# Varying a nanobody against a glyoxalase-family protein

The target is a glyoxalase/bleomycin resistance protein/dioxygenase from Eubacteriales.

Target sequence: MIKGIHHISLKCHGGDELEKVRELYSGILGLEVKREWCDGVMFDAGNCLIEVFTNGEGIKTTGAVRHFAFAVDDVDTIIESVREAGYEVFKEPSDICIPSEPPLPARMAFFYGALGEEIELFCEK

Starting nanobody, numbered sequentially along the chain: QLQLVESGGGLVQAGGSMRLSCAASRNFKFWDMGWHRQAPGKQRELVAKIFDGYIKYADSVKGRFTISRDNTKNTVYLQMNSLKVEDTAVYYCAARKVASDEYYWGQGTQVTVSS

Backbone model:
């Protein structure tokens, strides 16, 4: 039986990119480092880990996996921090309602992370 | 644009202590701030850096030097204890906005440790 997503894995190119990843995920987004080894790190997002290896080629485009979303308490406050830090916000905070039964009202925003990854901030109402 | 002004350098005897200050022209909340040093005839090297709660020290200064910051004064400090003659160098304040690769540097302050 599937028990959930254990981790999402990213690759960066070398220690300098890993430092930028650490600054974003730990310093700005507040995720704690769960474990760290010679060529990787895992950040604790609560129900899932964000894994980053250092042996990537520096590719910063998206593929079939378009984004991942953090469940957050306050989209607007985090976006203000992300923008002030110099990251590109490409979908501004806005209210949405997924037209399911029952409906799911939420607030969301998107920015590009340190590796070009699409990051969604999502707050269910 | 970020401007950096170092102060606090000078002459000190080995075993002594000294505190360097770096005043920034604006808040540095999302800036990776640090100290580098350059001894005569050597390449500039990292001494300490700080971003938020993350701090990194060069191995040669661990346990002797402490980096800290005061966000209300836009100032970064380097407390240097148990100084050695080998710590003699020009000390530079450095800043990099975290989403950027571009560094801003201060003018430097001379630290001389005499035996």
């Amino acid at each position: 039986m599937i028990k959930g997503i254990h981790h999402i894995s990213l690759k960066c190119h070398g220690g300098d990119e890993l430092e930028k990843v650490r600054e974003l995920y730990s310093g700005i987004l507040g995720l704690e480092v769960k474990r760290e080894w010679c060529d990787g790190v895992m950040f604790d997002a609560g129900n899932c880990l964000i894994e980053v290896f250092t042996n990537g080629e520096g590719i910063k485009t998206t593929g079939a996996v378009r984004h991942f979303a953090f469940a957050v308490d306050d989209v607007d406050t985090i976006i203000e921090s992300v923008r002030e830090a110099g990251y590109e916000v490409f979908k501004e905070p806005s209210d949405i309602c997924i037209p399911s039964e029952p409906p799911l009202p939420a607030r969301m925003a998107f920015f590009y992370g340190a590796l070009g990854e699409e990051i969604e901030l999502f707050c269910e109402k | 644009q970020l401007q950096l002004v170092e102060s606090g350098g000078g002459l000190v005897q080995a075993g002594g202590s000294m505190r360097l200050s770096c005043a920034a022209s604006r808040n540095f909340k999302f800036w990776d701030m640090g100290w580098h040093r350059q001894a005569p005839g050597k390449q500039r090297e990292l001494v300490a850096k700080i971003f938020d709660g993350y701090i990194k020290y060069a191995d040669s200064v661990k346990g002797r030097f402490t980096i800290s910051r005061d966000n209300t004064k836009n100032t970064v400090y380097l407390q240097m204890n148990s100084l050695k003659v080998e710590d003699t160098a020009v000390y530079y304040c450095a800043a990099r906005k975290v989403a950027s690769d571009e560094y801003y540097w201060g003018q430097g302050t001379q630290v001389t440790v005499s035996s």

Nothing here has been measured in a lab: the structures and all effects on binding are computed predictions.

## 1. What do F51Y and D52S do together?

In the nanobody's CDR2 loop, F51 rests against target helix residues E23 and G27, while D52 grazes G27. Changing both is expected to hurt badly. The variant has no reliable predicted pose, and neither change can be blamed individually.

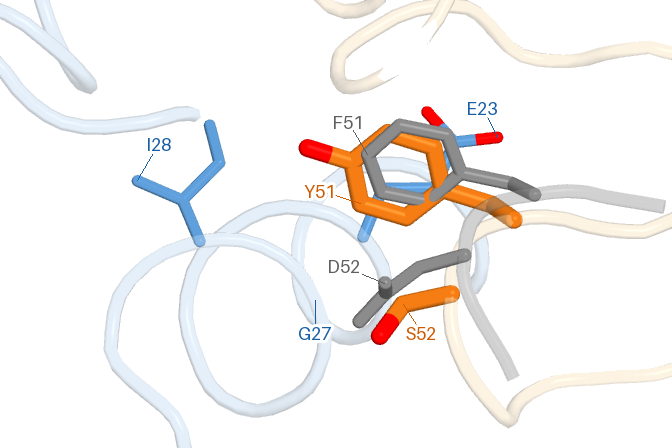
F51Y and D52S near target E23, G27 and I28, with old side chains gray, new ones orange and target residues blue. Here and below, any dashes link polar atoms that lie close in one sampled model; some don't hold up in repeat predictions, and the text doesn't count them.

## 2. How does F30N fare?

F30, in CDR1, lies against target I28, S81, E84 and A85. Asparagine here is expected to hurt severely. No convincing complex emerges, perhaps because this sequence depends on the ring's nonpolar packing.

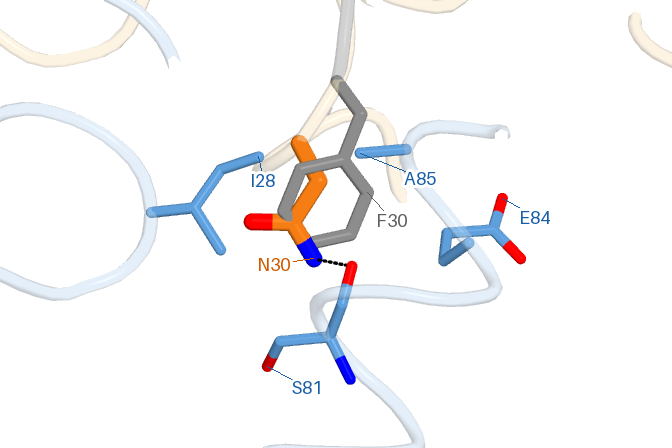
F30N beside target I28, S81, E84 and A85.

## 3. What about F51W?

This change enlarges the binder ring that meets target E23 and G27. It is expected to hurt a great deal. The nanobody's placement becomes uncertain, leaving no contacts to explain why.

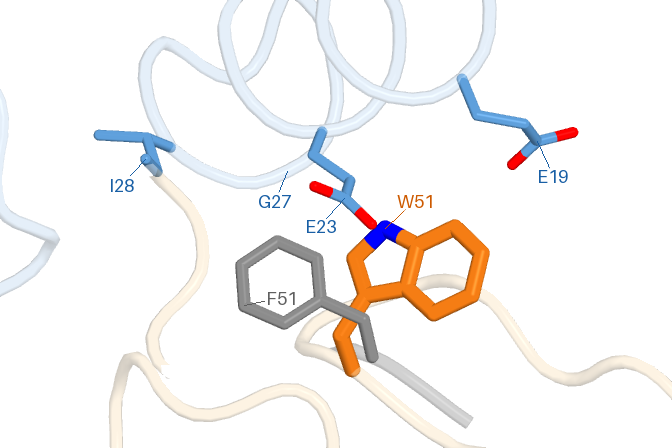
F51W with target E19, E23, G27 and I28.

## 4. What happens with K49N?

K49, in CDR2, forms a salt bridge with target E19. The swap is expected to hurt sharply, and no dependable pose remains. Losing a positive charge beside an acidic helix may be costly in this sequence.

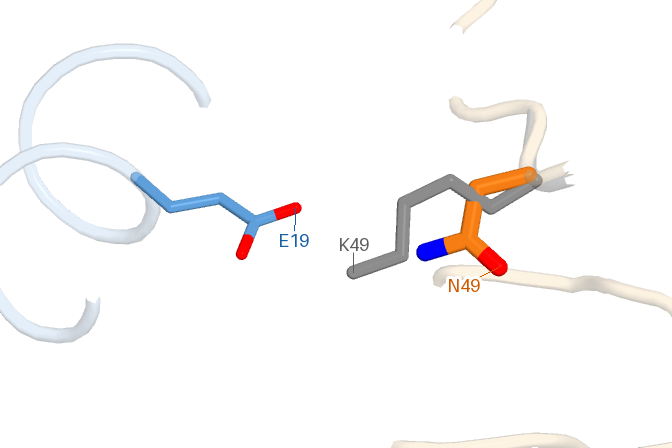
K49N and target E19, with the variant laid onto the parent's pose.

## 5. How do F30N and F51V combine?

These changes remove the binder rings touching target I28, S81, E84 and A85 (F30) and E23 and G27 (F51). Together they are expected to hurt heavily. The variant cannot be placed with confidence, so its contacts offer no explanation.

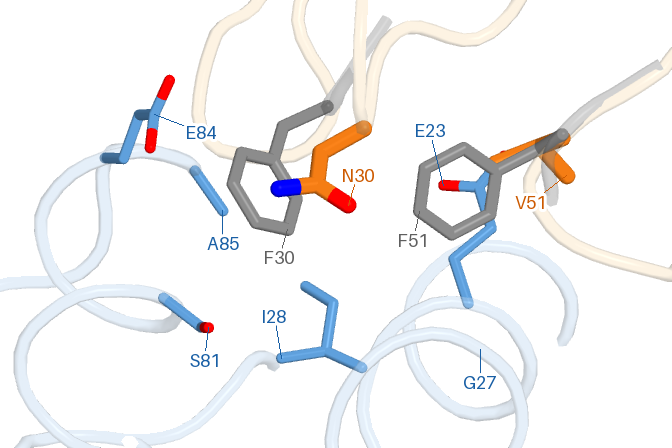
F30N and F51V overlaid on the parent's pose, with target E23, G27, I28, S81, E84 and A85.

## 6. What comes of K97I and D101W?

In CDR3, K97 hydrogen-bonds to the backbone of target E84 and touches A85, while D101 pairs with target K20. Making both hydrophobic is expected to hurt greatly. No clear pose results; losing either polar interaction could contribute, as could the added bulk.

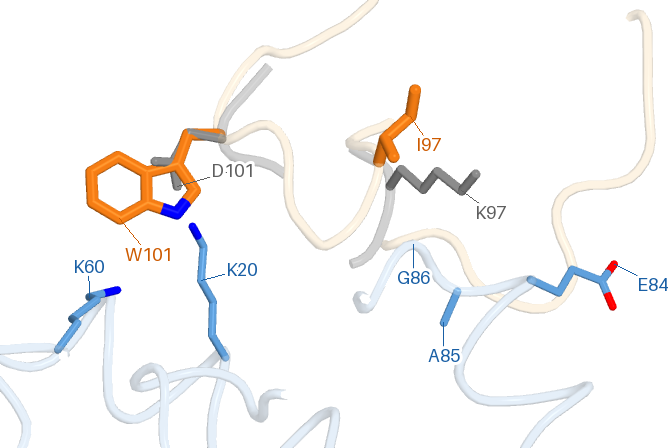
K97I and D101W overlaid on the parent's pose, with target K20, K60, E84, A85 and G86.

## 7. Where does S100Y lead?

S100, in CDR3, only brushes target K20. Tyrosine is expected to hurt badly, so the starting nanobody remains the parent sequence. The ring may not fit here, but without a trustworthy pose that is a guess.

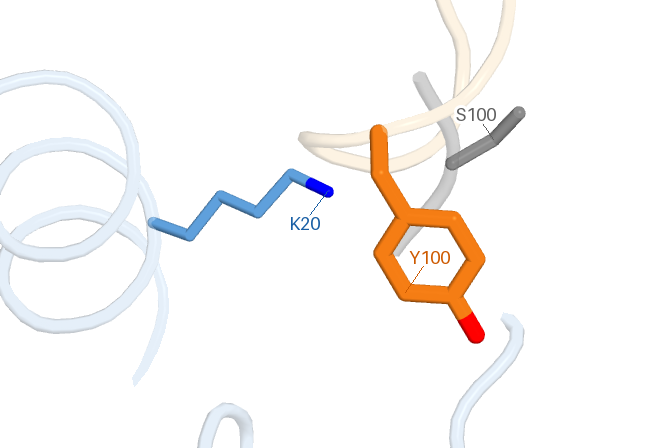
S100Y overlaid on the parent's pose, beside target K20.

## 8. What does D32Y do?

D32, in CDR1, holds a negative charge near target E19 and E23. The change is expected to help, and this variant becomes the parent sequence.

Y32 lies against E23 and hydrogen-bonds to it. Elsewhere, binder R26 gains a salt bridge with target E84, binder W31 a hydrogen bond to E84, and binder Y54 one to the backbone of target R22. The binder's K49 and R96 lose their salt bridges, and K97 its bond to the E84 backbone. Relief of charge repulsion is the likely benefit.

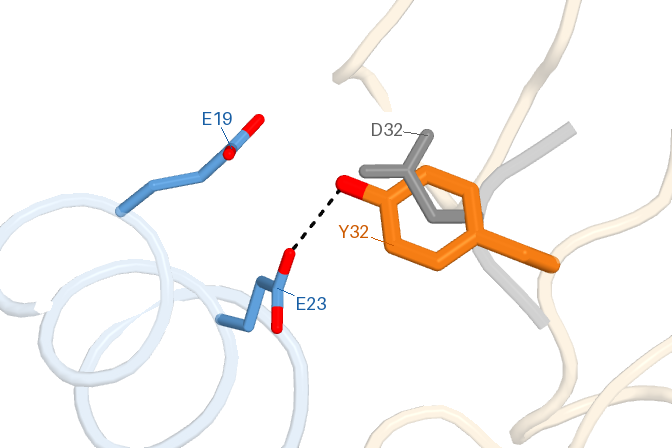
D32Y with target E19 and E23.

## 9. How does F30N fare alongside Y32?

In the new parent sequence, F30 still covers target I28, S81, E84 and A85. Once more, asparagine is expected to hurt severely. The complex is poorly defined, suggesting that D32Y alone cannot make up for losing this ring.

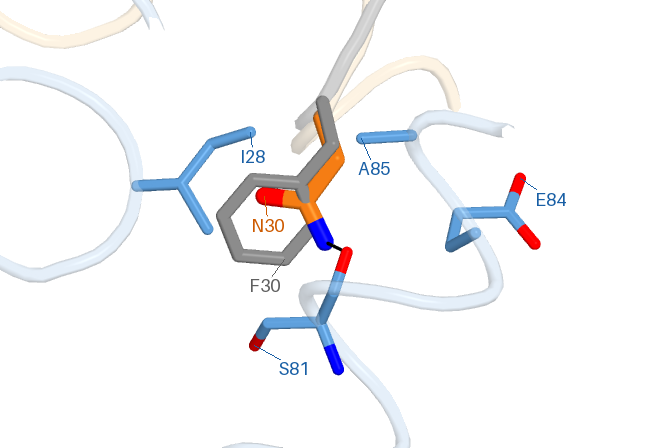
F30N among target I28, S81, E84 and A85.

## 10. What about D52G?

Binder D52 makes only glancing contact with target G27. Glycine is expected to hurt a great deal, leaving no credible pose. So light a contact does not explain this, though glycine might make CDR2 too flexible.

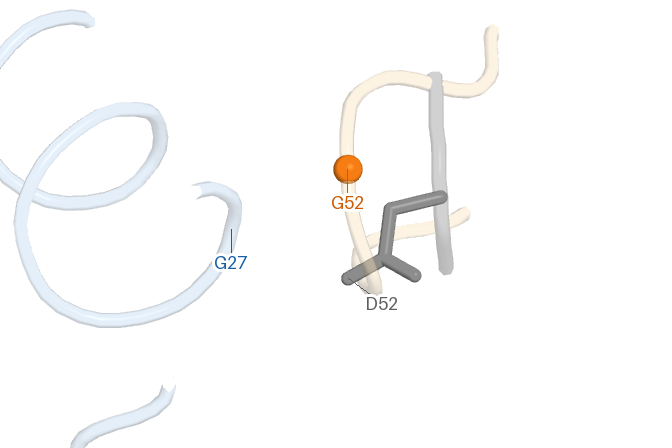
D52G next to target G27.

## 11. What does F51W do alongside Y32?

Binder F51 still meets target E23 and G27. This time tryptophan is expected to help, and it joins Y32 in the parent sequence.

W51 keeps those contacts and reaches target I28, although binder W31 loses its hydrogen bond to E84. Extra hydrophobic packing is a plausible reason, but only with D32Y in place, given variant 3.

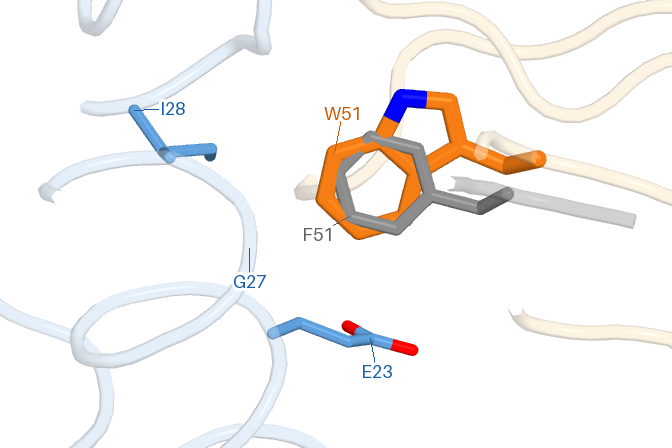
F51W against target E23, G27 and I28.

## 12. How do W51Y and Y54D combine?

Binder W51 contacts target E23, G27 and I28, while binder Y54 touches G27 and hydrogen-bonds to the backbone of R22. The pair is expected to hurt heavily. No reliable pose survives. A new negative charge near the acidic helix may contribute, but neither change is tested alone.

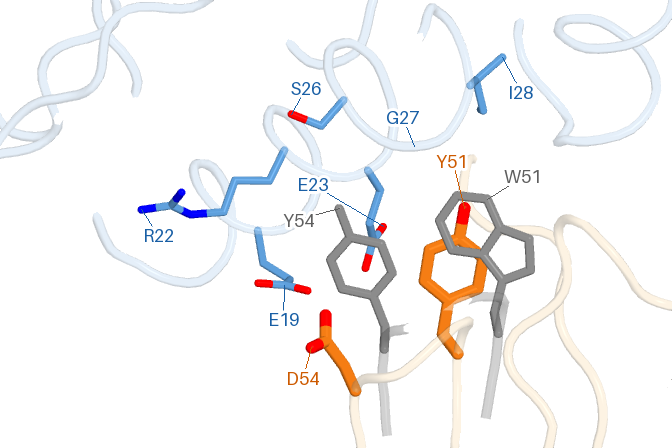
W51Y and Y54D with target E19, R22, E23, S26, G27 and I28.

## 13. What happens with F30Y and V98A?

Binder F30 now sits against target S81, E84 and A85. V98, in CDR3, touches target E23 and shares a backbone hydrogen bond with A85. These changes are expected to hurt greatly. The pose is uncertain, and either the added hydroxyl or the trimmed hydrophobic side chain could be responsible.

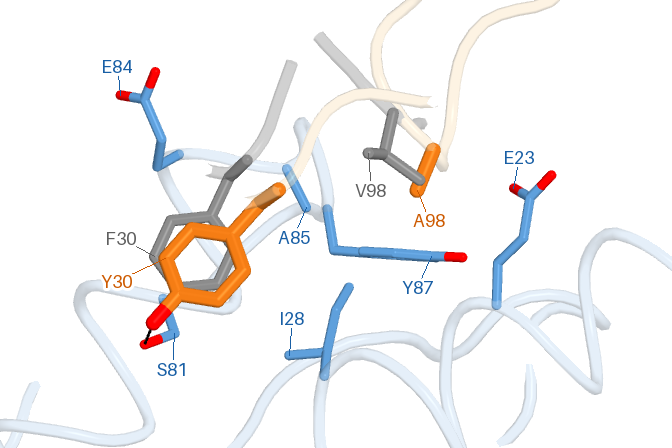
F30Y and V98A with target E23, I28, S81, E84, A85 and Y87.

## 14. What comes of F30N and W51V?

The parent sequence sets F30 against target S81, E84 and A85, and W51 against target E23, G27 and I28. Replacing both rings is expected to help greatly, and both changes are carried forward.

N30 touches S81 and E84, while V51 touches E23 and I28. Binder W31 leans on E84 and regains its hydrogen bond, and binder K49 again bridges to E19. Binder Y32 loses its contacts with E23, and Y54 its bond to the R22 backbone.

The smaller side chains may let the loops settle differently together. Context matters: this sequence differs from variant 9 only by valine at 51, and from variant 5 only by tyrosine at 32.

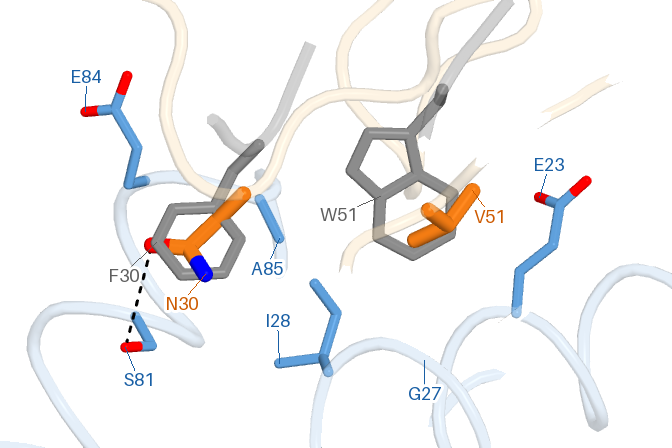
F30N and W51V with target E23, G27, I28, S81, E84 and A85.

## 15. Where does G53N lead?

G53, in CDR2, just skims target G27. Asparagine is expected to make little difference and is not kept. N53 hydrogen-bonds to the G27 backbone through both its backbone and side chain, and touches target G30. The new bonds may merely repay the cost of displacing water.

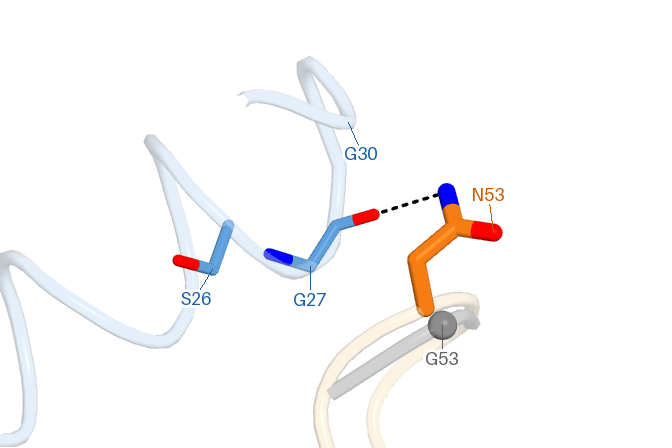
G53N near target S26, G27 and G30.

## 16. What does K49L do?

Binder K49 now forms salt bridges with target E19 and E23. Leucine is expected neither to help nor to hurt appreciably, so the parent sequence stands.

L49 scarcely reaches E23, while binder W31 gains a hydrogen bond to the backbone of target E84. The bridges seem dispensable here. The contrast with K49N could reflect either the replacement residue or the surrounding sequence.

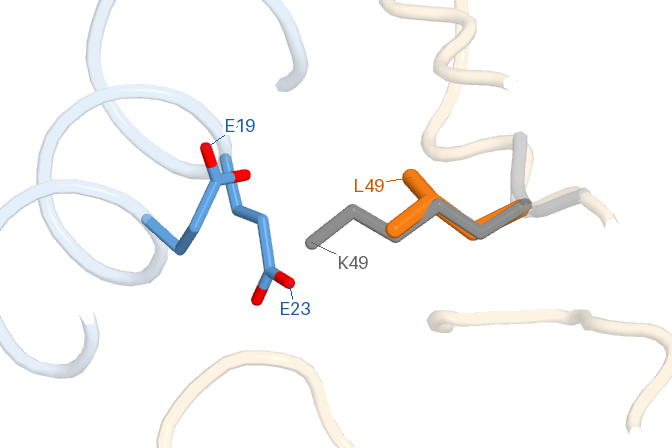
K49L beside target E19 and E23.

## 17. How do D52Y and V98M combine?

Binder D52 rests on target G27. Binder V98 nestles among target E23, I28, A85 and Y87, with a backbone hydrogen bond to A85. The combination is expected to hurt badly and is dropped.

M98 retains valine's contacts, and Y52 adds contact with target I28 and a hydrogen bond to S81, but binder V51 loses touch with I28. Crowding around I28 is a possible cause, though the changes cannot be separated.

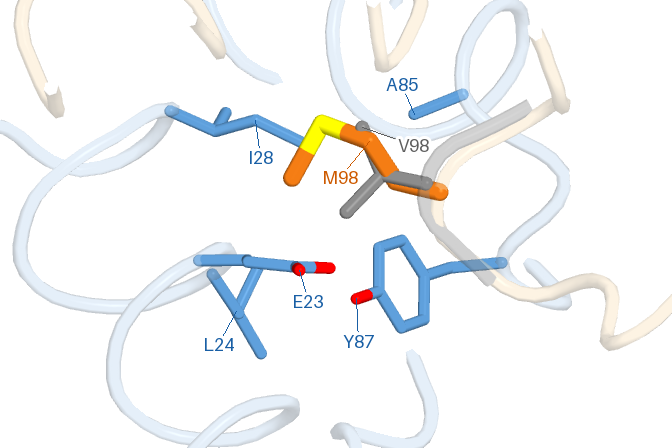
V98M with target E23, L24, I28, A85 and Y87.

## What does this target want from a binder?

The best design is variant 14, which carries F30N, D32Y and F51V relative to the start and is predicted to bind far better.

Its sequence: QLQLVESGGGLVQAGGSMRLSCAASRNFKNWYMGWHRQAPGKQRELVAKIVDGYIKYADSVKGRFTISRDNTKNTVYLQMNSLKVEDTAVYYCAARKVASDEYYWGQGTQVTVSS

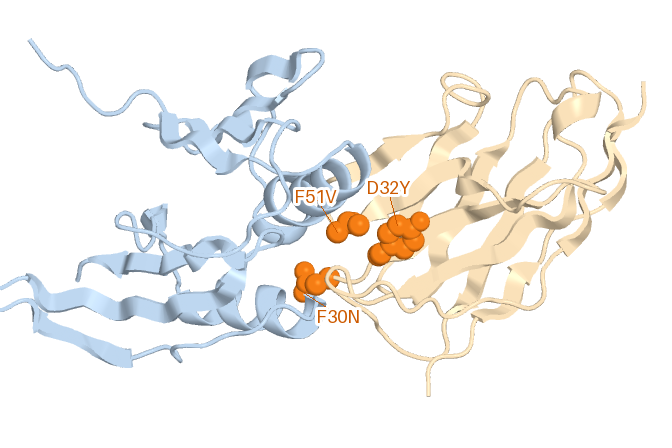
The whole final complex, with the target pale blue, the binder pale orange and side chains that differ from the start as orange spheres.

The predictions favor an uncharged residue at binder position 32, near target E19 and E23. Tyrosine is the only replacement tried, and since its E23 contacts vanish in the best design, removing aspartate may matter most. Binder K49, K56 and R96 form salt bridges with this acidic patch, although leucine serves about equally at 49. Binder Y54 lies along the same helix and hydrogen-bonds to E19.

Around target I28, the predictions favor compact hydrophobic side chains, the binder's V51 and V98. Small, polar N30 fares well only alongside both V51 and Y32, and it joins binder W31 against target E84. In CDR3, the backbones of V98 and A99 hydrogen-bond to target A85, while acidic D101 pairs with target K20.

The predictions argue against glycine at binder position 52 and tyrosine at 100, and against the tested pairs that replace D52, Y54, V98, or K97 and D101. Extra contacts alone do not ensure better predicted binding, and positions 30, 32 and 51 are best judged together.